Engineer: The target is a MerR family transcriptional regulator from Lactobacillales, or possibly one domain of it: MKETITFTISDVSKQFNLPASTLRYYETTGLLSHVKRNGKHRVYSQAHINRLDAIQCFKQTGMSIKQIEAFFYHEDVTQNYETLIDLLTEQSNHIEAQIQLFKENQQHIEKKLNFYQKKKISFELGQTPPSWDELD

The starting binder is a nanobody: DVQLVESGGGLVQAGGSLGLSCAASGTTFRFFGMGWYRQAPGKQREMVATSYFGDKIEYADSAKGRFTISRDNAKNTVYLQMNSLKPEDTAVYYCNYQAGRFGFGIKDYWGQGTQVTVSS

Structure prediction before any mutation:
Amino acid sequence: MKETITFTISDVSKQFNLPASTLRYYETTGLLSHVKRNGKHRVYSQAHINRLDAIQCFKQTGMSIKQIEAFFYHEDVTQNYETLIDLLTEQSNHIEAQIQLFKENQQHIEKKLNFYQKKKISFELGQTPPSWDELD
Amino acid sequence: DVQLVESGGGLVQAGGSLGLSCAASGTTFRFFGMGWYRQAPGKQREMVATSYFGDKIEYADSAKGRFTISRDNAKNTVYLQMNSLKPEDTAVYYCNYQAGRFGFGIKDYWGQGTQVTVSS
Repeated sequence: MKETITFTISDVSKQFNLPASTLRYYETTGLLSHVKRNGKHRVYSQAHINRLDAIQCFKQTGMSIKQIEAFFYHEDVTQNYETLIDLLTEQSNHIEAQIQLFKENQQHIEKKLNFYQKKKISFELGQTPPSWDELD
Repeated sequence: DVQLVESGGGLVQAGGSLGLSCAASGTTFRFFGMGWYRQAPGKQREMVATSYFGDKIEYADSAKGRFTISRDNAKNTVYLQMNSLKPEDTAVYYCNYQAGRFGFGIKDYWGQGTQVTVSS
């Protein structure tokens, strides 16, 4: 049989930028299951790494730990694909809304950038700078 | 997307040496490992050596003691030094890059391959 490569809690903590306490918490809650030991030390498999990547992705999209637990419960245990689709659909809609908000914020920042670039040039040349009202 | 550029292949006499390199570029979500696989005519692709995060290295039995993998993280480049080459090492060598992709687990990315031919 091929041996499966394994990783220590320190390796994983550094890789995901997660405290060891968070990794232990995920084990306790069932988000990371079947974590084996080599003596006193936890060993993580590729399956655990895949799960952590998915958890991090869901967290970055704004899912709570409880929502992530519910998702994996339905994926791992019930195979309730209708509920999984609903959860992902809701999250996709949330992400789209955030994209639109960030686009608006970006436009505002670019306007401020343009304003201060012009203001800097006017100041350096001893000229009257533009007012913010002219740009609004 | 990850793009892999391999180099270093060619023709060498038995007992000789070759160094392979592979540079990865483009957007990745999370690095897992880089390494080398090979495929000889009529055979399945097999792992030769892989360098993982956490300074873990895996070698195929056929490579142990003759091949050395190393990695330059700053350049996203993996190297394979092959010594004491045998005709049975003749194969196309593929660079492999393993990275996490936005919630879909770790994916394998492959280079185009570089031919290594070891003549007797």

Which site are we looking at?

Analyst: It spans the target's loop from E3 to T8, helical residues D11, Q15 and F16, and a helical stretch from Q46 to Q60. The starting nanobody, numbered sequentially along its chain, has no reliable pose. Every structure and binding effect here is predicted, not measured.

Engineer: What does G54F do in the binder's CDR2?

Analyst: Its predicted effect is negative. It puts a bulky ring where there was no side chain, but neither version docks convincingly, so contacts can't explain the drop. The start remains the running best.

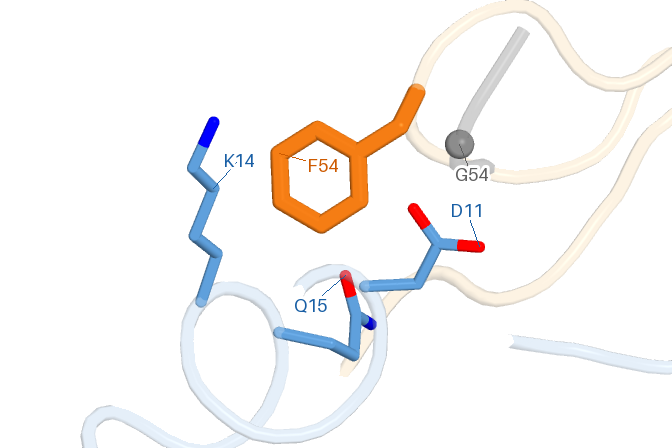
G54F near target D11, K14 and Q15, with the old side chain gray, the new one orange and target residues blue. These views use one predicted model apiece and draw its polar contacts as dashes; a bond that most other predictions lack is treated as absent in the text.

Engineer: And F31H in CDR1?

Analyst: The predicted effect is neutral. With either phenylalanine or the more polar histidine, the pose stays uncertain, and F31 is kept.

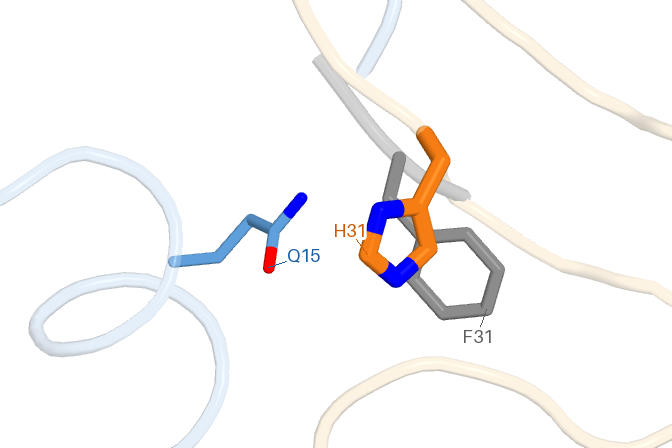
F31H beside target Q15.

Engineer: How about I106V in CDR3?

Analyst: Here the predicted effect is positive. A pose emerges in which the backbone of V106 hydrogen-bonds to target N50. Valine is one carbon smaller, which may let the loop settle closer. This variant becomes the running best.

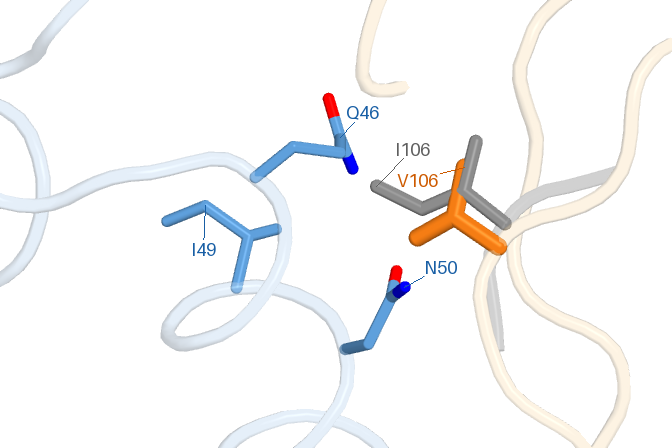
I106V among target Q46, I49 and N50.

Engineer: What about Y52F in CDR2 together with G103F in CDR3?

Analyst: The pair has a negative predicted effect. Binder Y52 packs against target I5 and F7, while G103 grazes target D53, A54 and C57. After the mutations there is no reliable pose. A ring at 103 may crowd the helix, but the lost hydroxyl at 52 could also matter. Neither is kept.

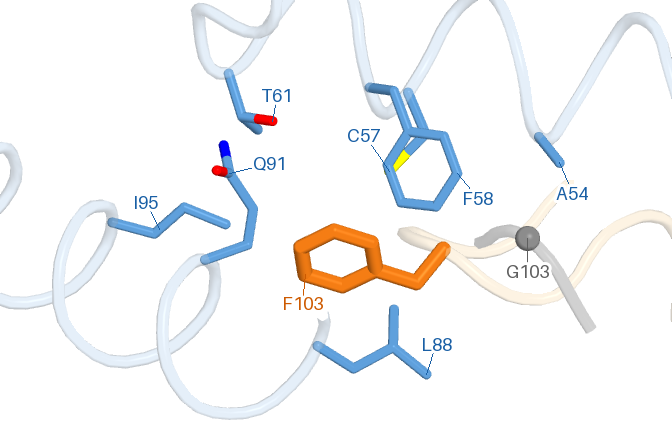
G103F with target residues including A54, C57, F58 and T61.

Engineer: What happens with E58Q in CDR2?

Analyst: The predicted effect is positive, making this the running best. The glutamate's packing and salt bridge with target K2 give way to a glutamine hydrogen bond with the backbone of target E3. The amide can donate a hydrogen bond and brings no negative charge near E3, which may outweigh the lost bridge.

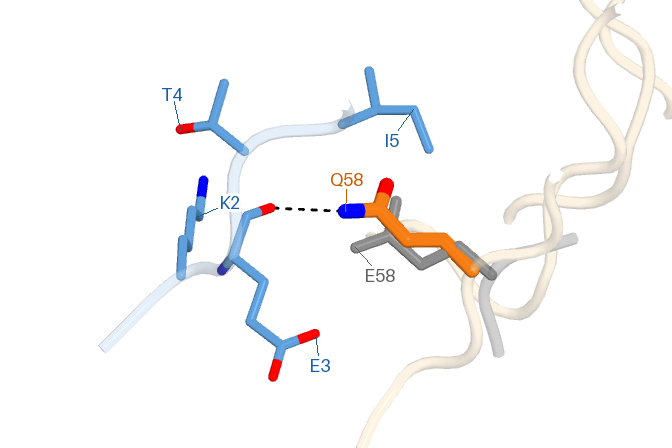
E58Q alongside target K2, E3, T4 and I5.

Engineer: And G103K?

Analyst: Strongly negative, in the prediction. The glycine's backbone hydrogen-bonds to target D53, and with lysine the model no longer finds a dependable pose. Although lysine could pair with an aspartate, this position probably needs glycine's small size or flexibility. G103 stays.

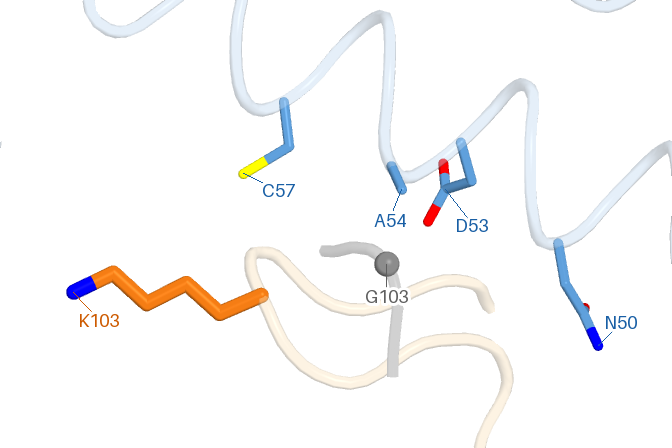
G103K laid onto the earlier design's pose, near target N50, D53, A54 and C57.

Engineer: What do F32Y in CDR1, G54A in CDR2, and G100I and R101L in CDR3 do together?

Analyst: Their predicted effect is positive, and all four enter the running best. Y32 keeps the phenylalanine's packing against target F7, Q46 and I49. Binder A54 rests on target D11, and I100 on target I49 and D53, where the glycines made only glancing contact. L101, like the arginine, just brushes D53.

Elsewhere, binder R30 trades its D53 salt bridge for a hydrogen bond to target Q56. Binder F102 gains packing on target Q60, and F104 replaces it in making a backbone hydrogen bond to D53. Fuller packing plausibly helps, but no single mutation can take the credit.

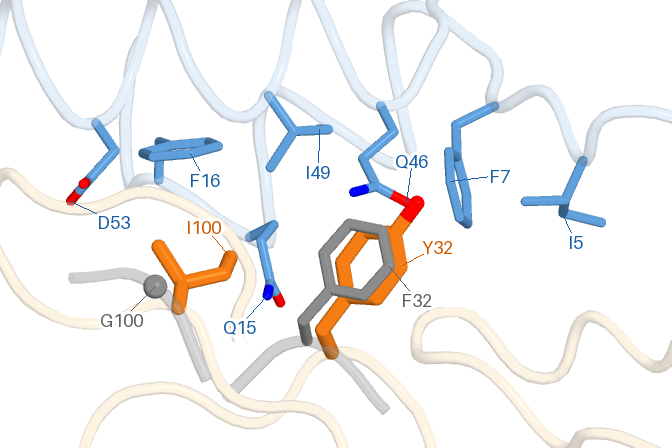
F32Y and G100I with target residues including F7, Q46, I49 and D53.

Engineer: How does G105L fare in CDR3?

Analyst: It comes out neutral in the prediction. The glycine's backbone hydrogen bond to target D53 is exchanged for leucine packing on target Q46. Binder R30 and F102 regain bonds to D53, while binder Y52 and F53 lose packing on target F7 and D11, respectively. Gains and losses seem to cancel, and G105 stays.

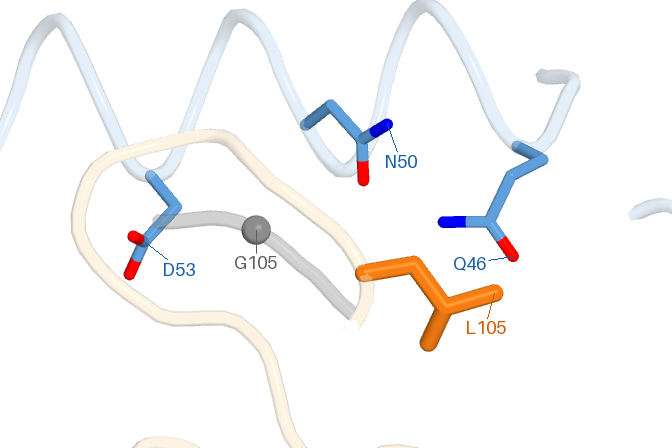
G105L near target Q46, N50 and D53.

Engineer: And Q58N?

Analyst: The predicted effect is large and negative, so Q58 is retained. In the running best, it only skims target E3, T4 and I5. Asparagine makes no steady contact, and binder R30 loses its bond to target Q56. The shorter amide may not reach the loop, though such light contacts hardly explain the size of the drop.

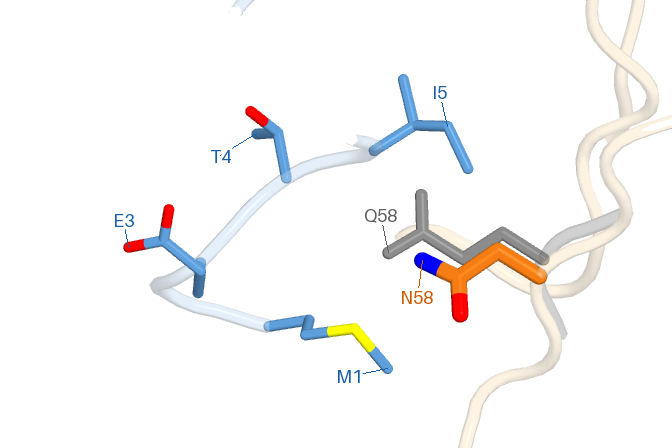
Q58N with target M1, E3, T4 and I5.

Engineer: What about Y52D?

Analyst: This has a strongly negative predicted effect. The tyrosine ring lies against target I5 and F7, whereas aspartate leaves the binder without a reliable pose. A short, charged side chain is probably a poor partner for that hydrophobic patch. Y52 stays.

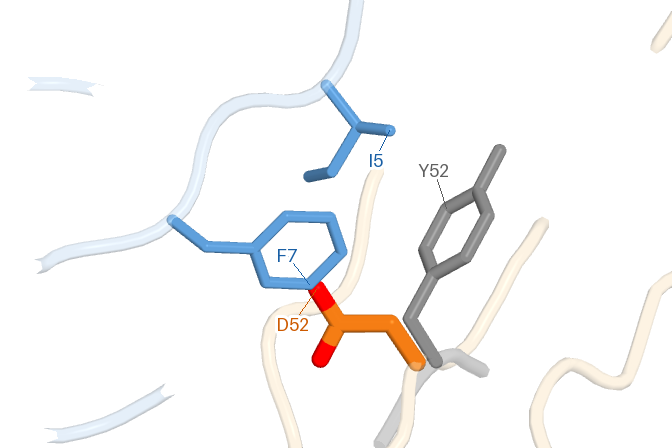
Y52D laid onto the earlier design's pose, beside target I5 and F7.

Engineer: Suppose we combine Y32R, F53W, I100T and F102V?

Analyst: The predicted effect is sharply negative, and none carries forward. All four original residues pack on the target: Y32 on F7, Q46 and I49; F53 on F7, D11, Q15 and I49; I100 on I49 and D53; and F102 on C57 and Q60. The variant has no trustworthy pose. Changing size or polarity at so many packing positions may be too disruptive, but the blame can't be divided.

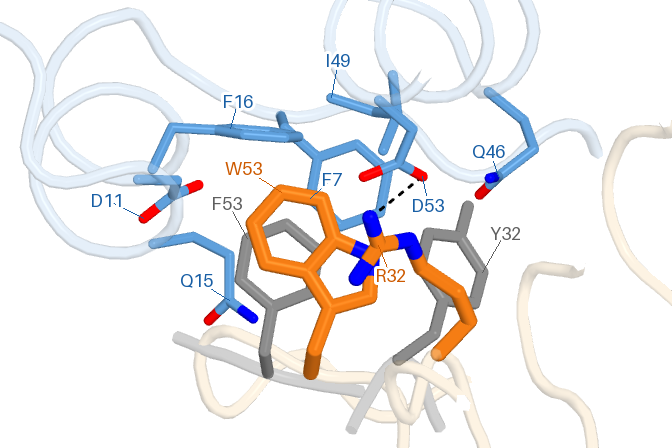
F53W and Y32R with target residues including F7, D11, Q15, Q46 and I49.

Engineer: And L101K?

Analyst: The prediction is essentially unchanged, so L101 stays. Both side chains only graze target D53, which may be why a charge is tolerated. Binder R30 moves its hydrogen bond from target Q56 to the Q15 backbone and forms a salt bridge with D53, while F102 loses its packing on target Q60.

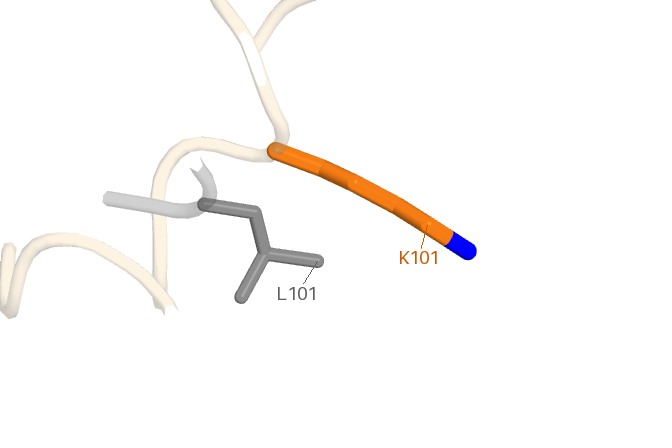
L101K, with no target residue close enough to be drawn.

Engineer: What does Y32T do?

Analyst: Its predicted effect is negative by a wide margin. Threonine packs against and hydrogen-bonds to target Q46, but loses the tyrosine's contact with target F7 and I49. Binder F31 and R30 also lose hydrogen bonds to target Q15 and Q56, although R30 gains the D53 salt bridge. A ring seems needed to span this surface, and Y32 is kept.

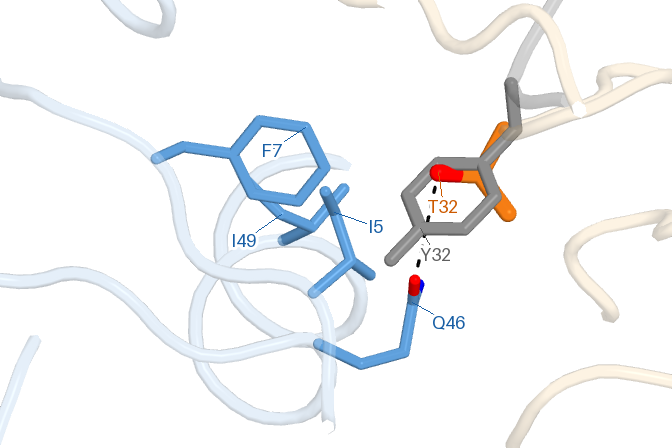
Y32T among target I5, F7, Q46 and I49.

Engineer: And F53Y?

Analyst: The predicted effect is strongly negative, and binder F53 stays. Phenylalanine packs against target F7, D11, Q15 and I49, but tyrosine holds only Q15. In CDR3, F102 loses target Q60 and F104 its bond to target D53, while R30 in CDR1 gains a salt bridge there. The added hydroxyl may not fit this snug, partly hydrophobic spot.

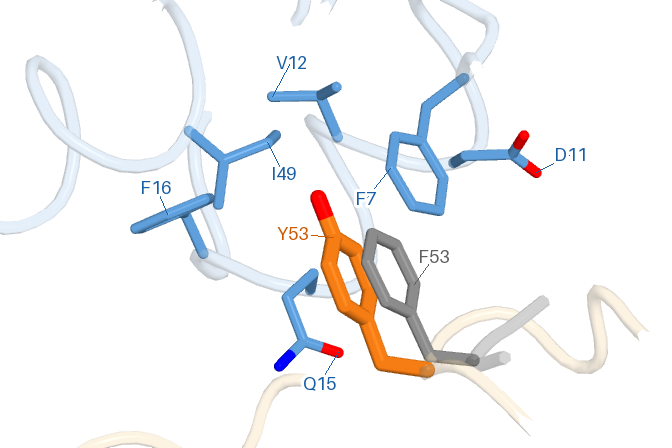
F53Y with target F7, D11, V12, Q15, F16 and I49.

Engineer: What about F29G in CDR1 with F102N?

Analyst: Together they have a positive predicted effect and give a new running best. Position 29 has no steady target contact either way. F102 packs on target C57 and Q60, whereas N102 only brushes those and D53. The contacts don't explain the gain, and neither mutation is tested alone.

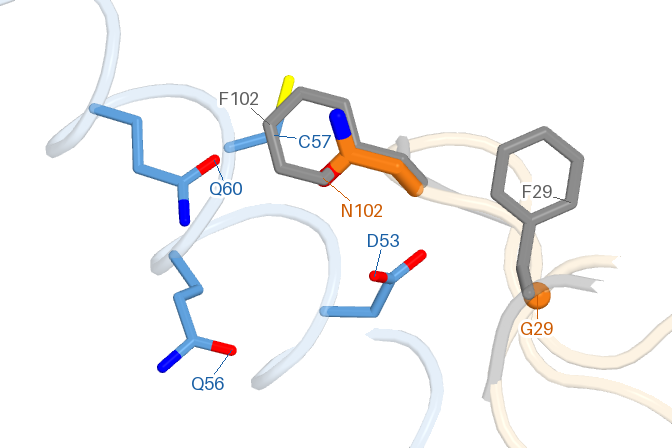
F102N and F29G, with target D53, Q56, C57 and Q60.

Engineer: Which design is best overall?

Analyst: That variant, carrying F29G, F32Y, G54A, E58Q, G100I, R101L, F102N and I106V. It is predicted to be far better than the start, with moderate confidence in its interface: DVQLVESGGGLVQAGGSLGLSCAASGTTGRFYGMGWYRQAPGKQREMVATSYFADKIQYADSAKGRFTISRDNAKNTVYLQMNSLKPEDTAVYYCNYQAILNGFGVKDYWGQGTQVTVSS

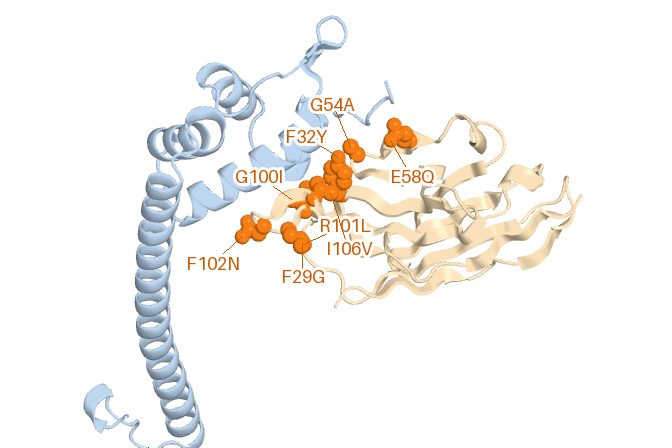
The final complex, with the target pale blue, the binder pale orange and side chains that differ from the start as orange spheres.

Engineer: So what does this target want from a binder?

Analyst: The predictions favor aromatic rings around target F7: binder Y32 also reaching Q46 and I49, Y52 reaching I5, and F53 reaching D11 and Q15. Binder A54 and I100 add packing, though their benefit is seen only within a group of mutations.

Around that core, the model pairs binder K56 with target D11 and R30 with target D53, and favors glutamine at 58 for the E3 backbone. The CDR3 backbone from 103 to 105 hydrogen-bonds to D53, and that of V106 to N50, with glycine favored at 103 and valine over isoleucine at 106. Binder positions 101 and 105 tolerate the alternatives tried.

The predictions argue against threonine at 32, aspartate at 52, tyrosine at 53, asparagine at 58 and large side chains at 103.